Biochemist: The target is the immunity protein Imm1 from Bacillota. It is rich in acidic residues, with aromatic and aliphatic side chains among them, so a binder must cover greasy surface without stranding charges away from water. How does a nanobody manage that?

The target sequence is MFINDLNCCHEYSDYEEYEQQIRQILYAGQDNEIHLYHEESTDDPCTLSILVKGRQAVVNYFSEDNEEIFASIGDLGREDDFRWQIGGNDYSVAGYQILSIEKALQCASAFFHTQEKPSCIEWEEL

The starting nanobody is QVQLVETGGGLVQAGGSLRLSCVASGGISGIRLVGWFRQAPGKERDFVAGIFLKSGRTYYQDSVKGRFTISRDNAKNTVYLQMNSLKPEDTAVYYCKANGRYGSDYLNSYRVWGRGTLVTVSS

Predicted starting complex, target first:
Amino acid sequence: MFINDLNCCHEYSDYEEYEQQIRQILYAGQDNEIHLYHEESTDDPCTLSILVKGRQAVVNYFSEDNEEIFASIGDLGREDDFRWQIGGNDYSVAGYQILSIEKALQCASAFFHTQEKPSCIEWEEL
Amino acid sequence: QVQLVETGGGLVQAGGSLRLSCVASGGISGIRLVGWFRQAPGKERDFVAGIFLKSGRTYYQDSVKGRFTISRDNAKNTVYLQMNSLKPEDTAVYYCKANGRYGSDYLNSYRVWGRGTLVTVSS
Repeated sequence: MFINDLNCCHEYSDYEEYEQQIRQILYAGQDNEIHLYHEESTDDPCTLSILVKGRQAVVNYFSEDNEEIFASIGDLGREDDFRWQIGGNDYSVAGYQILSIEKALQCASAFFHTQEKPSCIEWEEL
Repeated sequence: QVQLVETGGGLVQAGGSLRLSCVASGGISGIRLVGWFRQAPGKERDFVAGIFLKSGRTYYQDSVKGRFTISRDNAKNTVYLQMNSLKPEDTAVYYCKANGRYGSDYLNSYRVWGRGTLVTVSS
């Protein structure tokens, strides 16, 4: 499993090392953009992407070859939208997509084991 | 520019029914989620129900499950809220909200609100 964030890209074959690294990135208190994928040999592998802003996250899942794209559903009662500036990019983030970093970690953990769309949250198909 | 117009509000006795309509117009092709919110006097605005237009999947606040039904008519660009077994505590201004995205941009969203429609439930 590759962890590719704004700082580096490393491969992790051991779950405990992978979980430790994801936890460190999510809890660092720094804004980040993280891409998790199993294989580097395909053009567009199944990918879990995480935007981190403070203690909040937005998670996206991309199926192989980007045939299907999913966005996280957090709290549908969250009315406001936000502009997140991460890694020199501007993102308009719908408030209902926002998860805690704890939920994002659960997604990253599930994705390591299954390499499928995590079932621990609700998803919007895009 | 997307515009939302709510209709169907009014005065109804407890136990009665109303059907709210949210009609969307303008550049509506990017709308992905339509929700109903309500604001009672002196209260914050709260989520009531939502529908994802692509999948048809629906979500409800617990207090309205079994009484309210959200649905869509894509041919009319309209989302409905059927409100049954109405209670005095359902009295509020009901707002329609749309969330959308530009093209295939999964990280560049927009939102729009309707003006609201008043629902009064008398005991």

Structural biologist: Every structure and binding change here is computed, reflecting how a structure prediction model rates each variant's interface, and none is measured. Numbering runs sequentially along each chain, without an antibody scheme. Substitutions are always in the nanobody, and each trial is compared with the parent, the best design so far.

Biochemist: What comes of K54->M in CDR2 with N99->Y in CDR3?

Structural biologist: A large predicted loss. In the parent, K54 lies against target E125 and hydrogen bonds to the backbone of L126, while N99 rests on target Y96. Methionine cannot make that bond and tyrosine needs more room, but the model cannot place this variant reliably, and neither substitution can be singled out.

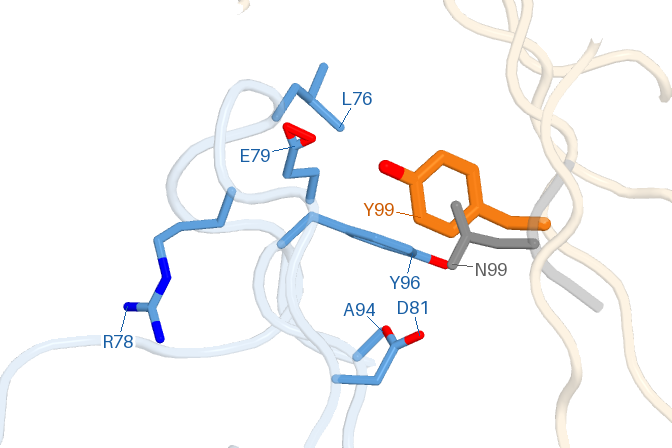
N99->Y near target D81, A94 and Y96, with the old side chain gray, the new one orange and target residues blue. Each close-up shows one of several predicted models, with close polar atoms joined by dashes; only those that persist from model to model count as bonds in the text.

Biochemist: And L107->I, in CDR3?

Structural biologist: Predicted binding is much stronger, and this becomes the parent. Isoleucine keeps leucine's packing on target L51 and Y91 but loses its backbone hydrogen bond to S92. Its neighbors gain bonds, Y106 to target N60 and N108 to the S92 backbone, though Y106 leaves L126. Branching closer to the backbone may reseat the loop along the target's strands.

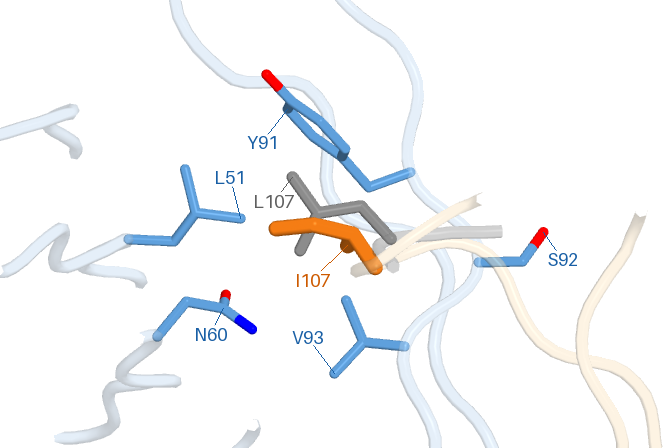
L107->I with target L51, Y91 and S92.

Biochemist: Next come Y106->I, N108->S and Y110->F, all in CDR3.

Structural biologist: That variant is far less likely to bind, by the model. Y106 had packed on target N60 and F62, N108 had bonded to S92, and Y110 had only grazed D81. No dependable structure emerges to show what replaces those contacts.

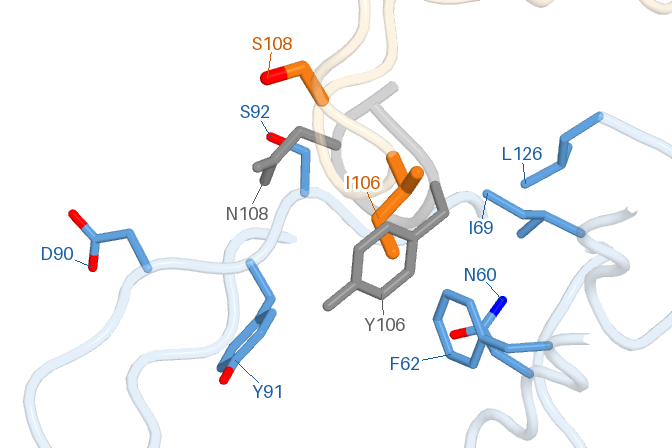
Y106->I and N108->S near target N60, F62 and S92.

Biochemist: What does Y106->I do alone?

Structural biologist: The predicted effect is strongly negative, again with no trustworthy pose. This substitution is thus enough to upset the present parent, perhaps because isoleucine cannot cover target N60 and F62 as the ring does in this loop arrangement.

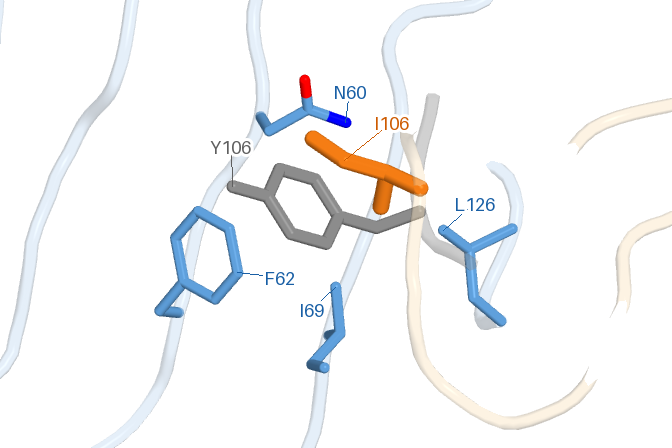
Y106->I near target N60, F62 and L126.

Biochemist: How does R32->Y fare, in CDR1?

Structural biologist: It is predicted to destabilize the complex greatly. R32 grips the target's C-terminal end, forming a salt bridge with E124, bonding to the E125 backbone and touching L126. The variant's pose is uncertain, but removing a positive charge from this acidic patch is a plausible cause.

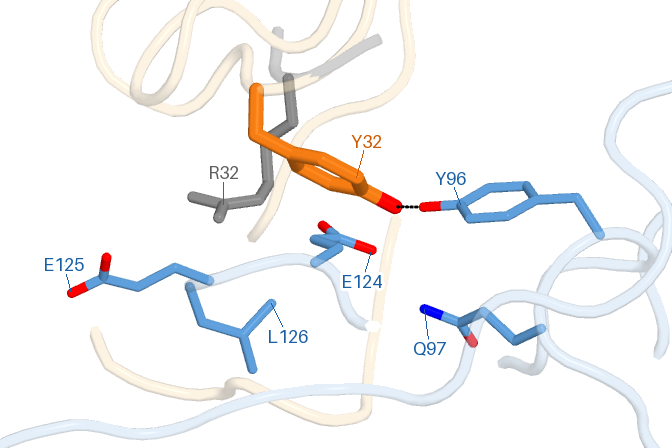
R32->Y near target E124, E125 and L126.

Biochemist: Take L33->M in CDR1, with S109->L and R111->N in CDR3.

Structural biologist: Predicted binding is weaker. M33 still meets target Y96. L109 packs on target S92 and V93, giving up serine's hydrogen bonds to S92 and A94. N111 retains contact with target D81 but drops arginine's bond to E79 and salt bridge with D80. Nanobody R32 and R101 also lose polar contacts, so the cost could have several sources.

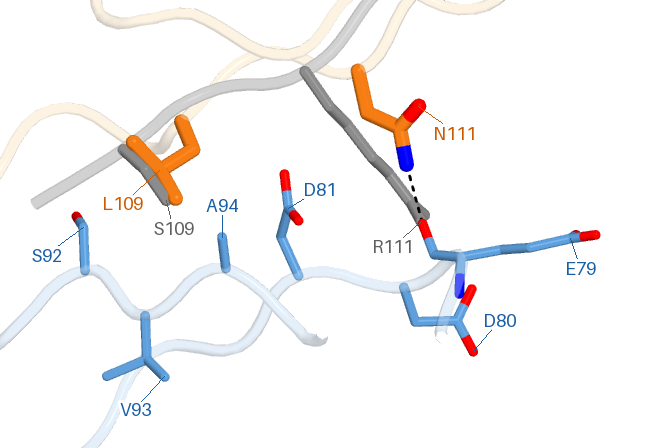
S109->L and R111->N near target D80, D81, S92 and A94.

Biochemist: What about R101->Y, also in CDR3?

Structural biologist: The model predicts a large loss and finds no convincing pose. R101 had bonded to target Q97, paired with E124 and touched L126. Tyrosine may be a poor fit for that polar spot in either charge or shape.

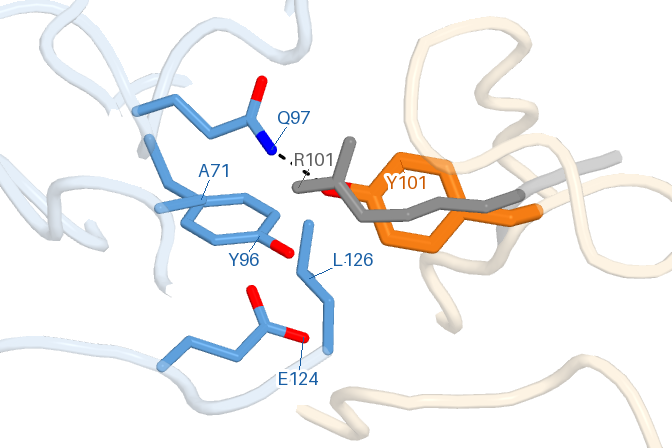
R101->Y near target Q97, E124 and L126.

Biochemist: And R111->S?

Structural biologist: A predicted gain, which is carried forward. Serine hydrogen bonds to target D81, which arginine only leaned on. The bond to the E79 backbone and the D80 salt bridge disappear, as does the bond from nanobody R101 to Q97. A short, well-placed hydroxyl may be worth more here than a flexible ion pair, even on an acidic target.

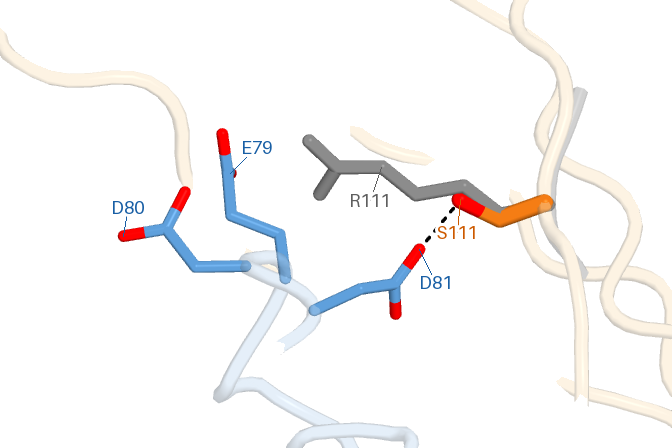
R111->S with target E79, D80 and D81.

Biochemist: Back at position 107, what does I107->F do?

Structural biologist: It makes binding much less likely, by the model. The ring keeps target L51 and Y91 and adds N60, and the residue regains a backbone bond to S92. But Y106, though touching target L126 again, loses its bond to N60, while N108 and S109 each lose one to S92. In this parent, the extra bulk seems to dislodge its neighbors.

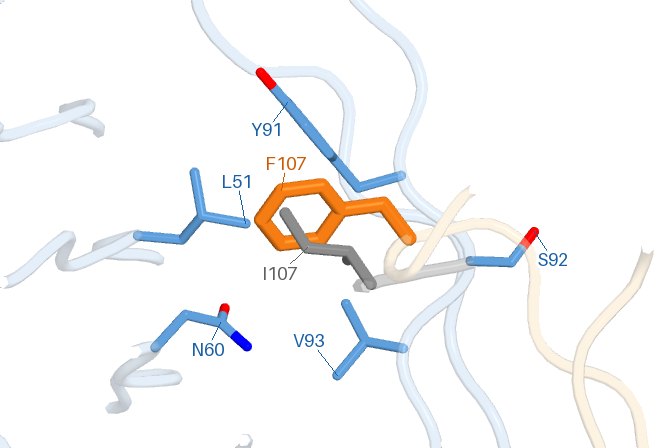
I107->F with target L51, N60, Y91 and S92.

Biochemist: How about S109->L by itself?

Structural biologist: The predicted effect is negative. Leucine merely touches target S92, where serine had bonded to the backbones of S92 and A94. Nanobody K54 gains packing on E125, but R32 loosens and R101 loses its E124 salt bridge. A small hydroxyl appears better suited to these exposed backbone groups.

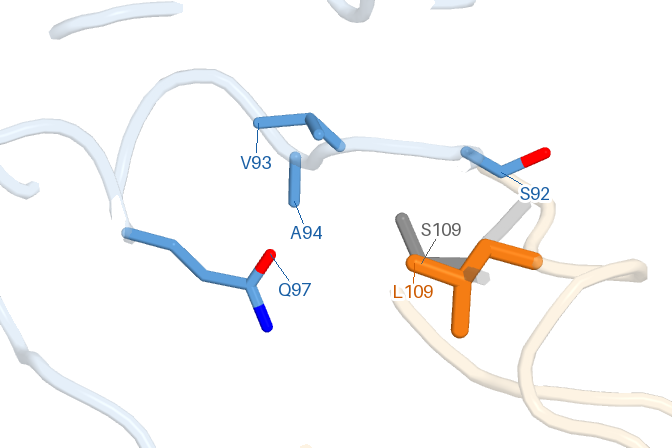
S109->L near target S92, V93 and A94.

Biochemist: And Y106->I, now that the parent carries S111?

Structural biologist: Predicted binding is far weaker. This time there is a pose: isoleucine leaves target N60 and F62 for L126, while nanobody I107 loses L51 and N108 loses its S92 bond. With isoleucine at 107, the loop seems to depend on the tyrosine.

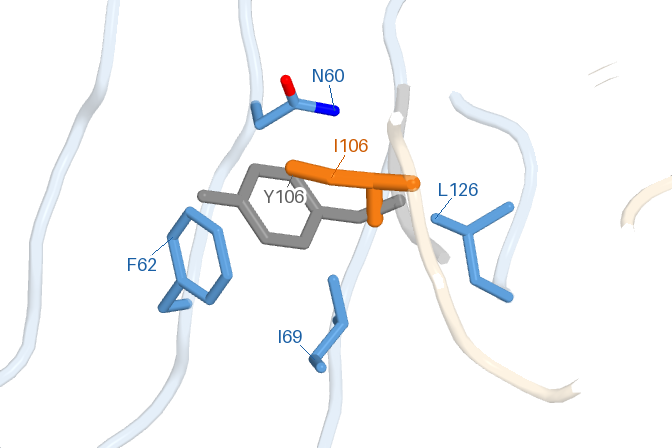
Y106->I with target N60, F62, I69 and L126.

Biochemist: What follows from N99->D with S111->P?

Structural biologist: Together they are predicted to destabilize the complex severely. D99 still rests on target Y96 but brings a negative charge close to D81. Proline touches D81 yet cannot donate serine's hydrogen bond. Nanobody R32, R101 and Y106 lose polar contacts too. Both substitutions look unfavorable beside a carboxylate, though their effects cannot be separated.

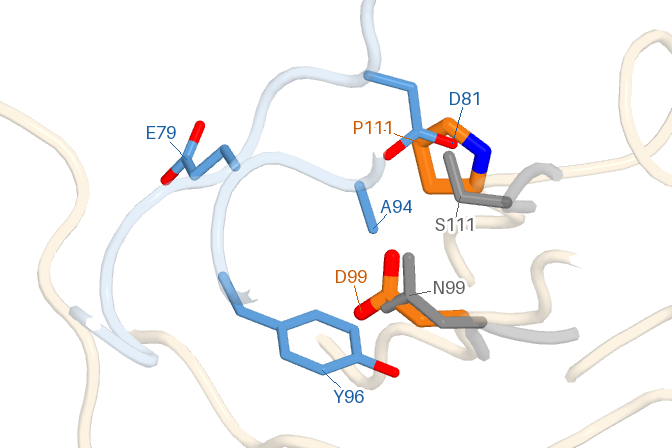
N99->D and S111->P near target D81 and Y96.

Biochemist: Consider L33->F, I107->V and S109->A.

Structural biologist: The combination gives a large predicted loss. F33 reaches target L76 as well as Y96, but V107 has no lasting contact, and A109 touches S92 without serine's hydrogen bonds. Nanobody Y106 also leaves N60. The two smaller side chains may loosen CDR3, although this trial isolates none of the three.

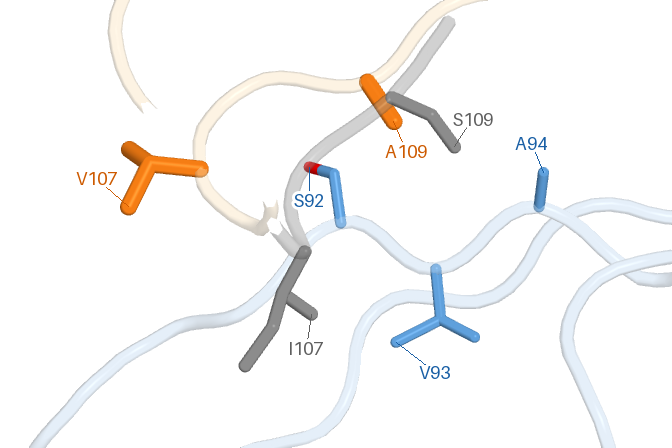
I107->V and S109->A near target S92, V93 and A94, with the old binder laid onto the new pose.

Biochemist: And L33->F with Y106->I and I107->F?

Structural biologist: That variant is more likely to bind, by the model, and becomes the parent. F33 spans target L76 and Y96. I106 trades N60 for L126 while keeping F62, and F107 covers L51, Y91 and V93, with a backbone bond to S92. Nanobody R32 and K54 gain packing on the target's end, while R101 loses contacts there. Each CDR3 substitution was costly alone, so perhaps shrinking 106 makes room for a ring at 107. F33 may also contribute, and the credit belongs to the set.

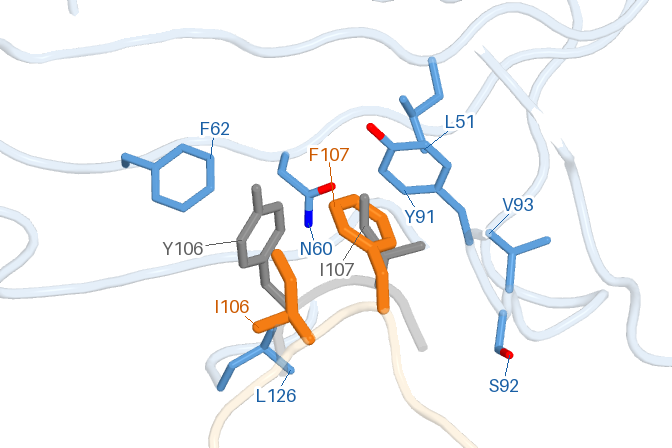
I107->F and Y106->I with target L51, F62, Y91, V93 and L126.

Biochemist: What about I28->L in CDR1 with N108->S?

Structural biologist: Predicted binding is stronger, and both are kept. Position 28 makes no persistent target contact with either side chain, and 108 only brushes S92, so their own contacts do not explain it. Elsewhere, F107 moves from target L51 and Y91 to F62 and I69, I106 leaves F62, and nanobody Y59 gains I73. The effect may be indirect, through loop shape.

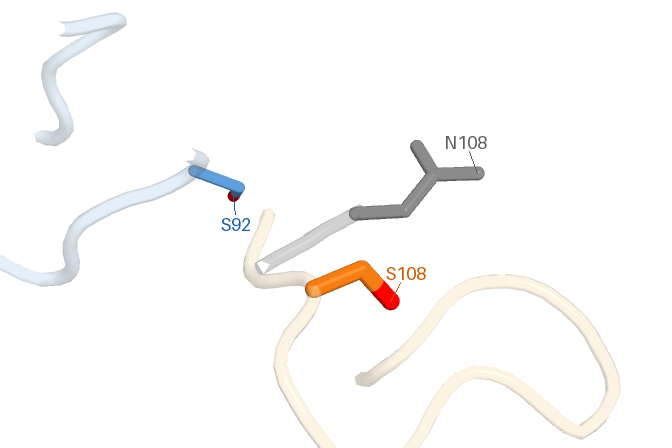
N108->S beside target S92.

Biochemist: In CDR2, what does F52->Y do?

Structural biologist: Its predicted effect is sharply negative. F52 sits among target I73, L76, Y96 and E124. The variant has no reliable pose, but the added hydroxyl may not fit this largely hydrophobic site.

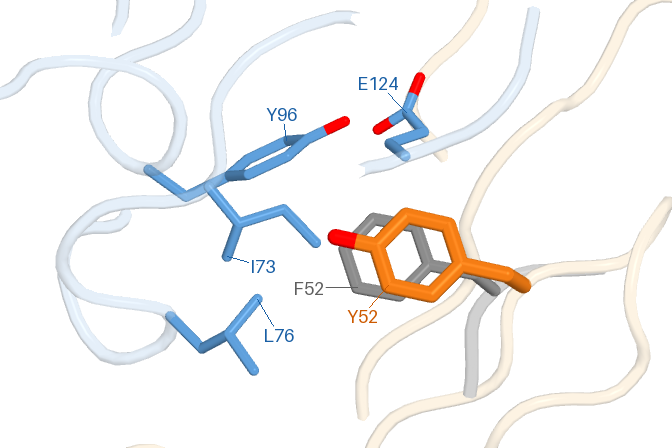
F52->Y among target I73, L76, Y96 and E124.

Biochemist: And F52->V?

Structural biologist: A large predicted loss, also without a credible pose. Valine is hydrophobic but probably too short to span those four target residues. Together with the tyrosine result, this suggests a site closely matched to phenylalanine.

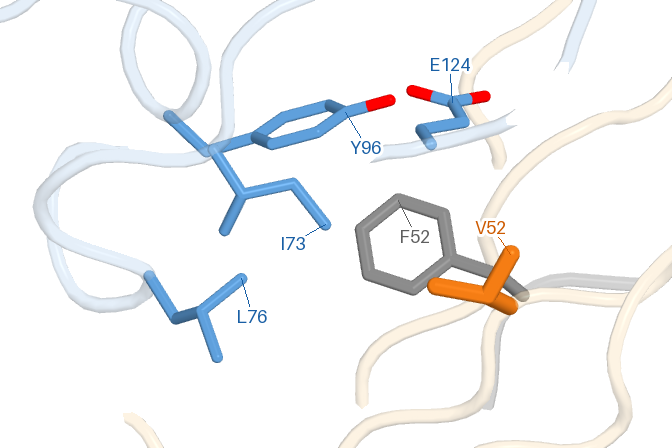
F52->V among target I73, L76, Y96 and E124.

Biochemist: Which design is best overall?

Structural biologist: The one carrying I28->L, L33->F, Y106->I, L107->F, N108->S and R111->S. Its predicted binding is much stronger than the start's, and the model is confident in its interface.

Its sequence is QVQLVETGGGLVQAGGSLRLSCVASGGLSGIRFVGWFRQAPGKERDFVAGIFLKSGRTYYQDSVKGRFTISRDNAKNTVYLQMNSLKPEDTAVYYCKANGRYGSDIFSSYSVWGRGTLVTVSS

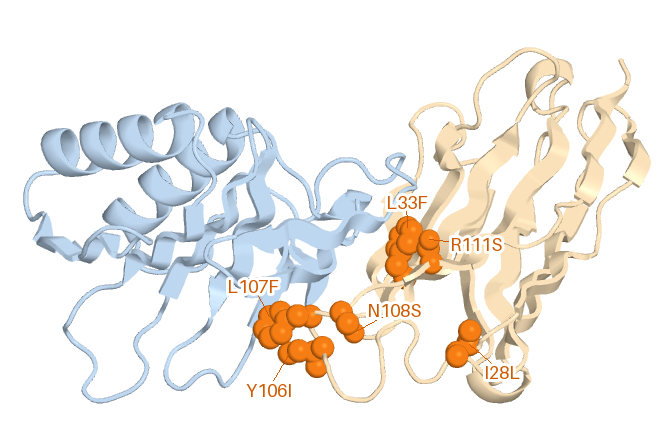
The final complex, with the target pale blue, the binder pale orange and side chains that differ from the start as orange spheres.

Biochemist: So what does this target want from a binder?

Structural biologist: The predictions favor hydrophobic packing bordered by specific polar contacts. Nanobody F33 and F52 cover target L76 and Y96, while I106 and F107 together cover F62, I69 and L126. Small hydroxyls suit 109 and 111, bonding to target S92 and D81, and neutral N99 also bonds to D81. Positive charges meet the glutamates: R32 with target E124 and, though never varied, R57 with E122 and R45 with E79. Framework F37, F47 and W113 pack on the target loop from L76 to E79.

The predictions argue against tyrosine at 32 or 101, tyrosine or valine at 52, leucine at 109 and, less certainly, an acid at 99. They also favor treating 106 and 107 as a pair, since substitutions that are costly singly can be part of a predicted gain together.